The target was the acyl-coenzyme A thioesterase THEM4 from Agarivorans.

Target sequence: MNKLQPANHQHCIACGDPQLNTYSMGVTFSLNQLKEAWATVKLGDRYQGYSGVLHGGVISTLLDDAMVNRLFFEGVEAMTAELKVRFVRPIPVSQTLRLSAQLVGERRGIYSLTASLCVDQLIYAKAQAKFIASGPR

Starting binder sequence: VREVSISLSEAQELRREAGLTGPDARLLARDAMEEVFDRVEENDEDLTNEEFLERVRAAFRRAANQ

A model of the two together, with the target as the first chain:
Amino acid sequence: MNKLQPANHQHCIACGDPQLNTYSMGVTFSLNQLKEAWATVKLGDRYQGYSGVLHGGVISTLLDDAMVNRLFFEGVEAMTAELKVRFVRPIPVSQTLRLSAQLVGERRGIYSLTASLCVDQLIYAKAQAKFIASGPR
Amino acid sequence: VREVSISLSEAQELRREAGLTGPDARLLARDAMEEVFDRVEENDEDLTNEEFLERVRAAFRRAANQ
């Protein structure tokens, strides 16, 4: 039985199946013609850091997971080795967020990706990451 | 609708429907989807998402018969 999403990722806090992890944000990613993984999500007060502002760790989780999902469309399972996040603007809670991720390159099982988080088509946060491919599962 | 996309769950469903299984199915599905995206771009086609998904379904069926 072959899987696009690995069995050991079904409980992810971001894109895991809410029936398997009730704390999952339930994010569902798609691949578009620009070969970007993308999703939309709206997160309320439970995800705030400072009052009314989305927690930076939650933002980082979303950006990382977008890049992981982009690799799922490549048929690749990988673990995050490096994650660099730039917080451009504070993100209010309860906004519709658009995530996107692109594959930049691969060399000997090391994948370089970028991601962005937008509100109303403006970039509020960006990420760059390197992932190390793991074996088949 | 000019932009087309496919979710992971849609890709999984279409792959299962096509009988695209076995140890290489994820990579075969990736290649089949990429071919469809490339063809749409090359021909400057203006597909609805439903038409695009039908193209992907057909591509998965072809891949499963290889």

All structures and binding outcomes described here were computed, not measured.

The first mutant, Ile6Tyr, altered a binder strand residue whose backbone hydrogen-bonded to that of target Leu31. It ranked far lower than the starting design, which remained the baseline. No reliable pose emerged, but a bulky ring may fit poorly beside the paired backbones.

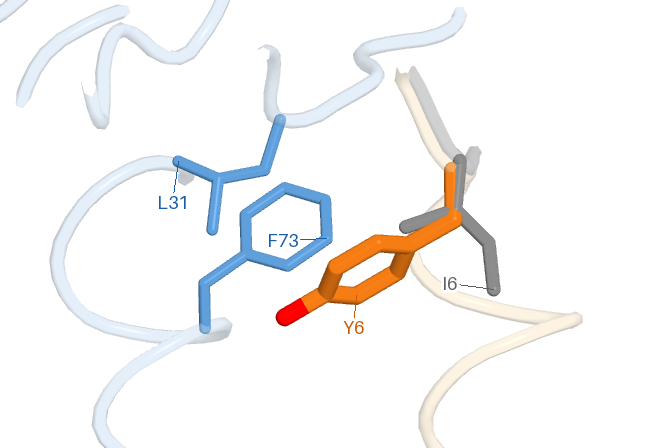
Ile6Tyr with target Leu31 and Phe73; in the close-ups, old side chains are gray, new ones orange and target residues blue. Only one of the repeated predictions is pictured each time, with dashes for its possible hydrogen bonds; the discussion ignores those that don't recur across predictions.

Ile6Ser/Leu27Met/Met33Trp changed the same strand position and two in the binder's second helix, where Leu27 grazed target Glu74 and Gly75, and Met33 grazed target Phe73. The combination was predicted to be strongly deleterious. With three changes and no dependable pose, the cause could not be assigned.

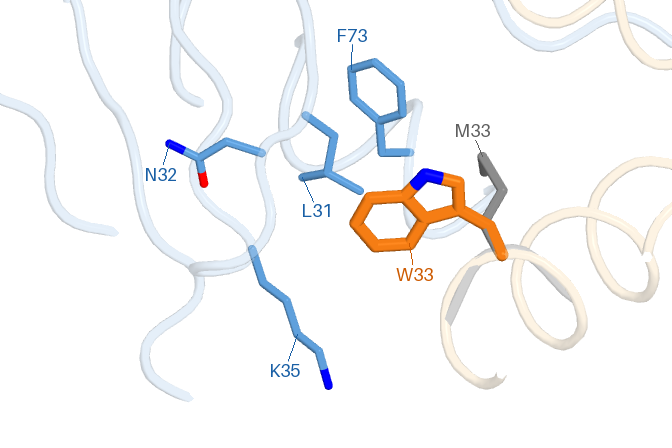
Met33Trp, laid onto the earlier design's pose, with target Leu31, Asn32, Lys35 and Phe73.

Leu8Pro replaced a residue in the binder's first helix that packed against target Leu4, Phe72 and Phe73 and shared a backbone hydrogen bond with target Phe29. This mutant ranked far below the baseline and could not be placed with confidence. Proline lacks both an amide hydrogen and leucine's reach, so it probably compromised the backbone bond and the packing together.

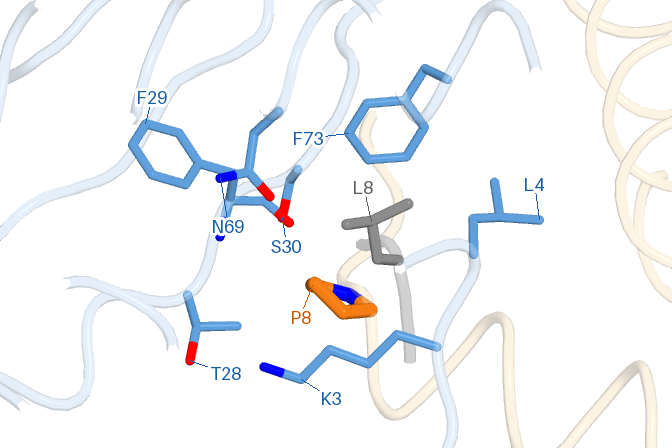
Leu8Pro with target Lys3, Leu4, Thr28, Phe29, Ser30, Asn69 and Phe73.

Ile6Leu/Phe37Tyr paired a change in the strand with one at binder Phe37, which lay against target Leu31, Asn32 and Gln33. Both were chemically modest, yet the pair was predicted to be highly deleterious. The pose was uncertain, leaving open whether the altered branching or the added hydroxyl mattered more.

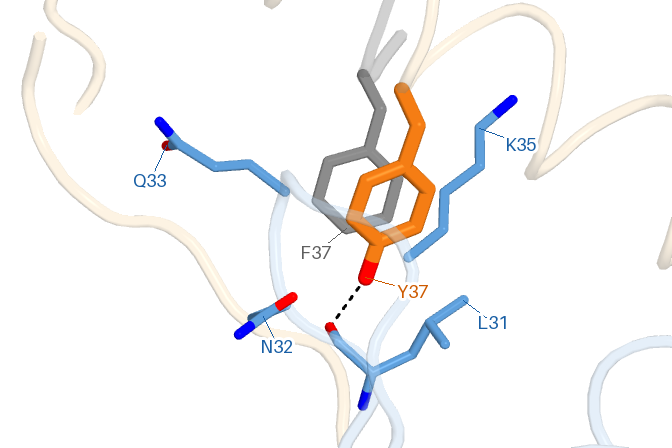
Phe37Tyr with target Leu31, Asn32, Gln33 and Lys35.

Arg16Lys exchanged a first-helix residue that made no consistent contact with the target. The change was predicted to be neutral and was not kept. The lysine only brushed target Met1, as might be expected of a peripheral position that retained its charge.

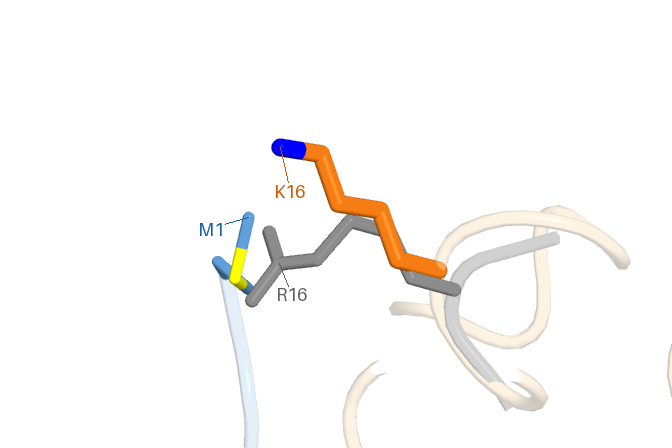
Arg16Lys with target Met1.

Ile6Asp/Leu27Ala put a charge at the position paired with target Leu31 and trimmed the leucine that skimmed target Glu74 and Gly75. It ranked much lower, with no trustworthy pose. Aspartate is a poor strand former and may have weakened the pairing, although its effect was not isolated.

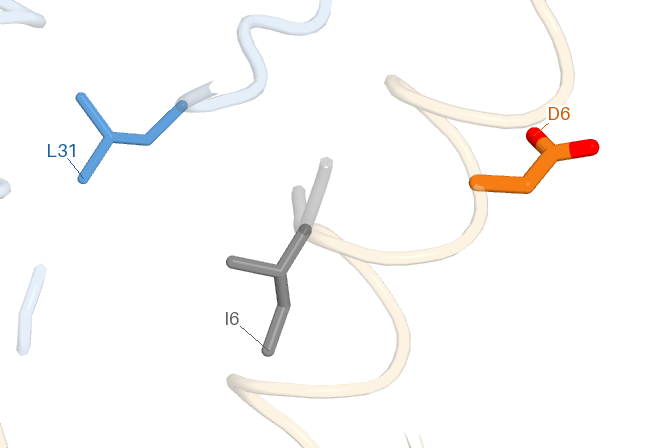
Ile6Asp, laid onto the earlier design's pose, with target Leu31.

In Ala11Ile/Arg15Thr/Arg30Tyr, binder Ala11 had no stable target contact and Arg15 only just reached target Leu4. Arg30 packed against target Glu74, formed a salt bridge with it and hydrogen-bonded to its backbone. The mutant was predicted to be deleterious. Its placement was unreliable, but losing the positive charge opposite Glu74 was one plausible cause.

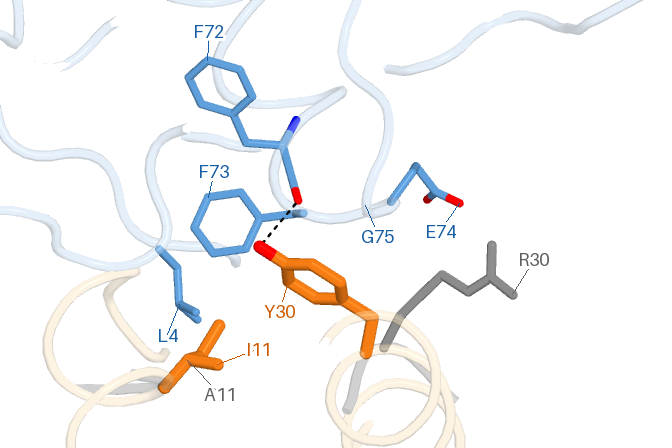
Arg30Tyr and Ala11Ile with target Leu4, Phe72, Phe73, Glu74 and Gly75.

Glu10Asp/Glu34Tyr changed two binder glutamates: Glu10 had no lasting contact, while Glu34, in the second helix, formed a salt bridge with target Lys35. The mutant ranked far higher and became the baseline. Tyr34 packed against target Lys35 and Glu74 and hydrogen-bonded to target Arg70 and Glu74, while binder Ser7 lost its packing on target Ser30. Asp10 still made no steady contact, so the tyrosine was the likelier contributor, though it was not tested alone. Its ring could cover the aliphatic parts of charged side chains while its hydroxyl engaged polar groups.

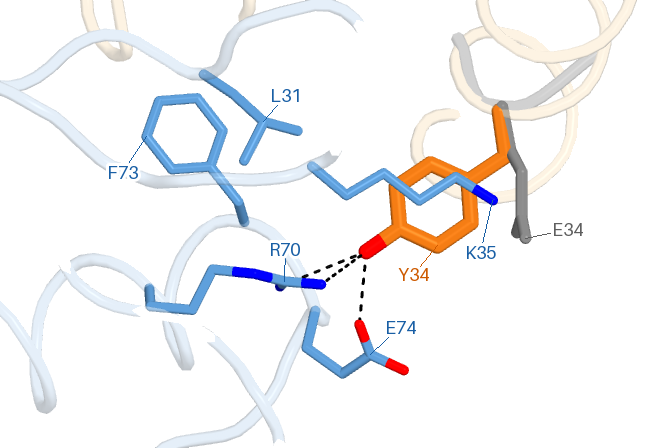
Glu34Tyr with target Leu31, Lys35, Arg70, Phe73 and Glu74.

Phe37Leu shrank the side chain resting on target Leu31, Asn32 and Gln33. This change was predicted to be beneficial and was carried forward. Leu37 kept the Leu31 and Gln33 contacts, binder Glu41 gained packing against target Leu34, and binder Arg26 lost its packing on target Gly75. A small repositioning may have helped, but the contacts did not clearly explain the gain.

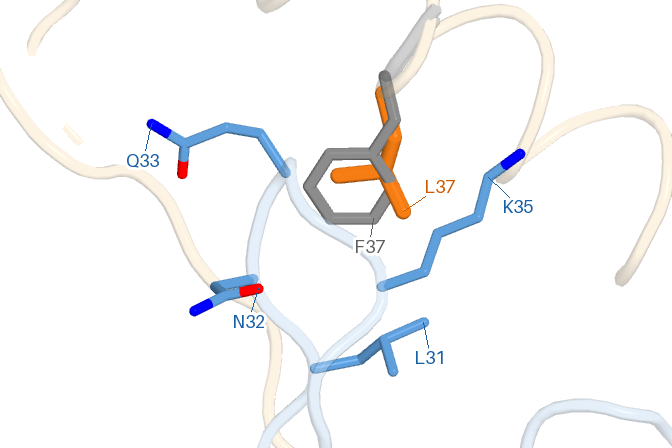
Phe37Leu with target Leu31, Asn32, Gln33 and Lys35.

Glu3Tyr/Arg26Ala/Tyr34Glu altered a loop residue lightly touching target Asn32 and Gln33, an arginine salt-bridged to target Glu77, and the tyrosine spanning target Lys35, Arg70 and Glu74. It ranked below the baseline. Tyr3 packed against target Asn32, Gln33 and Leu34, but Ala26 merely grazed target Gly75, and Glu34, though still against Lys35, brought like charge near Glu74. Binder Arg30 also lost its bond to the Glu74 backbone. The poorer match to the target's acidic residues probably outweighed the added packing.

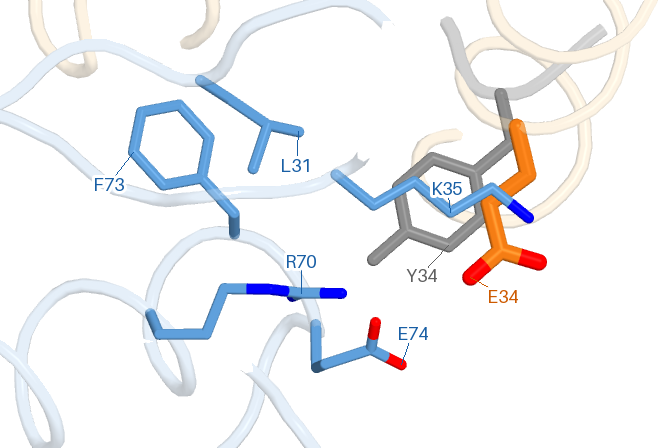
Tyr34Glu with target Leu31, Lys35, Arg70, Phe73 and Glu74.

Ile6Leu/Pro23Glu/Glu41Asn changed the residue paired with target Leu31, a loop proline barely reaching target Asn2, and a glutamate packed against target Gln33 and Leu34. The predicted effect was severely deleterious. Leu6 kept its backbone bond and binder Met33 gained packing on target Phe73, but binder Val4 lost its backbone bond to Gln33. Asn41 packed only on Gln33, and Glu23 sat near target Glu77. Weakened strand pairing and charge repulsion could both have contributed.

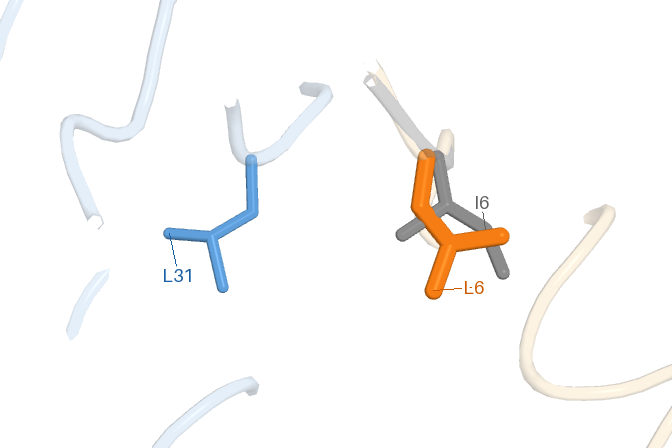
Ile6Leu with target Leu31.

Leu37Ile changed the branching of the residue packed on target Leu31 and Gln33. It was predicted to be neutral, so leucine stayed. Ile37 traded Leu31 for target Lys35, binder Arg26 regained target Gly75, and binder Glu41 lost target Leu34. These exchanges apparently balanced out.

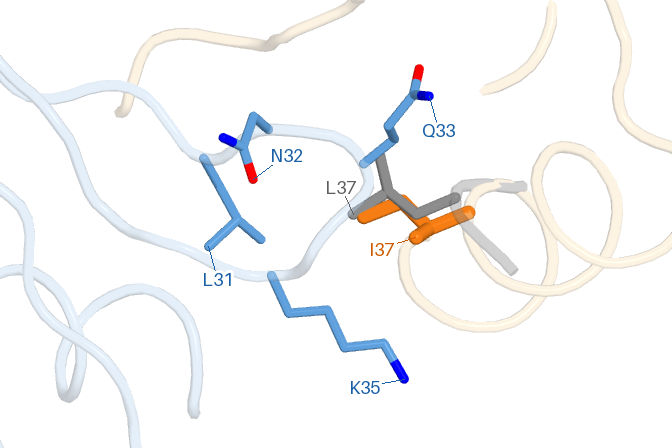
Leu37Ile with target Leu31, Asn32, Gln33 and Lys35.

Leu8Tyr/Arg15Met/Tyr34Ala involved three well-connected residues. Leu8 now packed against target Leu4, Gln5, Phe72 and Phe73; Arg15 lay against target Asn2 and Lys3 and bonded to the Asn2 backbone; and Tyr34 engaged target Lys35, Arg70 and Glu74. The mutant ranked far lower. Tyr8 retained the backbone bond to target Phe29 but lost Phe72, while Met15 and Ala34 only brushed Asn2 and Lys35, respectively. Stripping away the packing and hydrogen bonds at position 34 was probably costly, although the effects could not be separated.

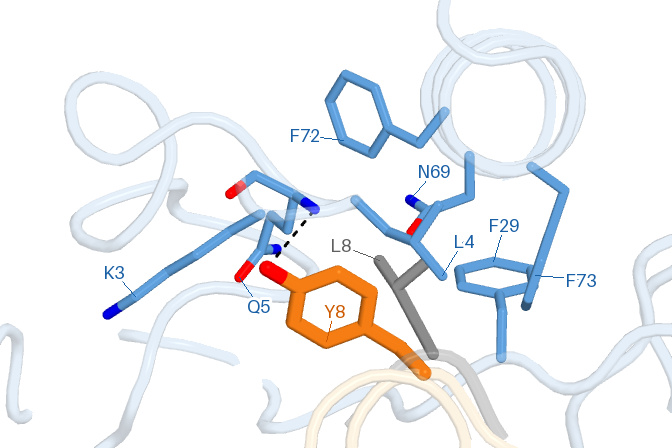
Leu8Tyr with target Lys3, Leu4, Gln5, Phe29, Asn69, Phe72 and Phe73.

Leu8Asn/Arg15Leu replaced the same leucine, seated against the target's two phenylalanines, and the arginine bonded to target Asn2. The pair was predicted to be deleterious. Asn8 kept the backbone bond to target Phe29 but none of the packing, and Leu15 made only glancing contact with target Asn2 and Leu4. This suggested that the hydrophobic patch needed a nonpolar side chain as well as the backbone bond.

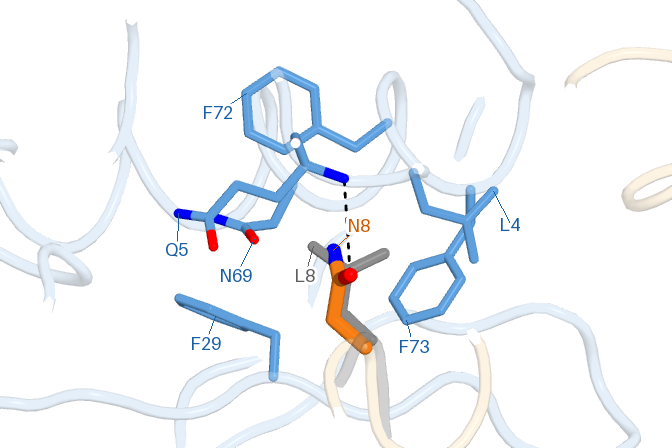
Leu8Asn with target Leu4, Gln5, Phe29, Asn69, Phe72 and Phe73.

Ser5Glu/Arg15Met/Leu37Phe changed a strand serine packed against target Asn32 and Trp38, the arginine beside target Asn2 and Lys3, and the leucine on target Leu31 and Gln33. It ranked higher and became the baseline. Glu5 added packing on target Ser30 and a hydrogen bond to Trp38, Met15 settled against target Leu4, and Phe37 recovered Asn32. Binder Gln12 bonded to the Leu4 backbone, and binder Arg26 packed on Leu4 and target Gly75. Binder Leu8 lost target Gln5, Arg30 its bond to the target Glu74 backbone, and Glu41 its packing on target Leu34.

Because Phe37 had earlier ranked below leucine, Glu5 and the repacking around Leu4 were the more plausible sources of the gain. Neither was isolated, and Met15 had also appeared in a mutant that ranked far lower.

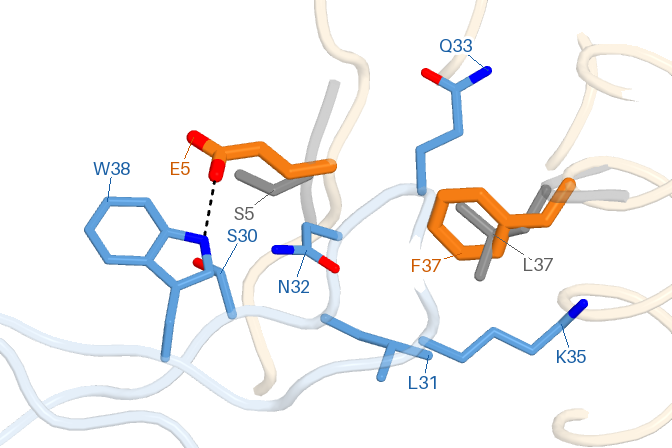
Ser5Glu and Leu37Phe with target Ser30, Leu31, Asn32, Gln33, Lys35 and Trp38.

Leu27Val/Glu41Gln shortened the leucine skimming target Glu74 and Gly75 and removed the charge from a glutamate now hydrogen-bonded to target Gln33. The mutant ranked level with the baseline and was not adopted. Val27 had no regular contact, Gln41 scarcely reached Gln33, and binder Val4 stopped packing against it. These contacts seemed to contribute little.

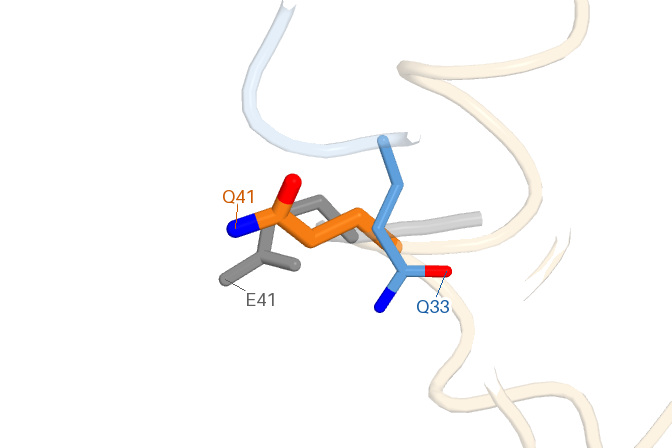
Glu41Gln with target Gln33.

The best design overall was therefore the Ser5Glu/Arg15Met/Leu37Phe mutant. It ranked far higher than the start, had a confidently predicted interface, and differed from the starting sequence by Ser5Glu/Glu10Asp/Arg15Met/Glu34Tyr.

Final binder sequence: VREVEISLSDAQELMREAGLTGPDARLLARDAMYEVFDRVEENDEDLTNEEFLERVRAAFRRAANQ

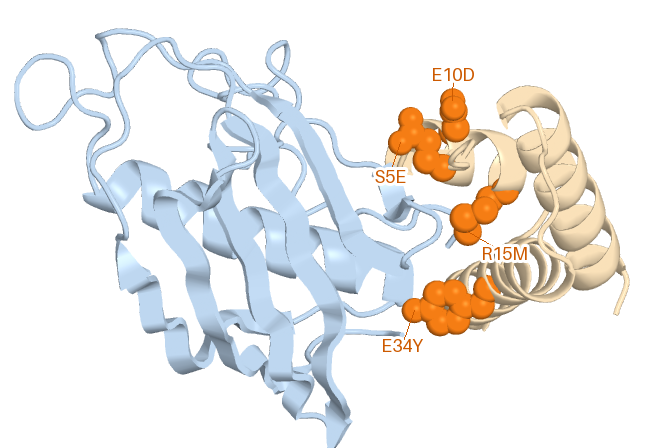
The final complex, with the target pale blue, the binder pale orange and side chains that differ from the start as orange spheres.

The predictions favored a binder anchored by backbone bonds from Val4, Ile6 and Leu8 to target Gln33, Leu31 and Phe29. Isoleucine was preferred at position 6, perhaps because its branching suits a strand: every mutant replacing it ranked far lower, though only tyrosine was tested alone. Position 8 favored leucine against target Leu4, Phe72 and Phe73. Nearby, the best design had Glu5 bonded to target Trp38 and Met15 packed on target Leu4.

Along the second helix, the predictions favored a tyrosine at 34 that could both pack and hydrogen-bond, and a hydrophobic residue at 37, where phenylalanine, leucine and isoleucine all served. Binder Arg26 and Arg30 complemented target Glu77 and Glu74, and binder Asp38 paired with target Lys35. The features to avoid, mostly inferred from combined changes, were substitutions at position 6, proline, asparagine or tyrosine at 8, loss of Tyr34 or of Arg26 or Arg30, and acidic side chains near target Glu74 and Glu77.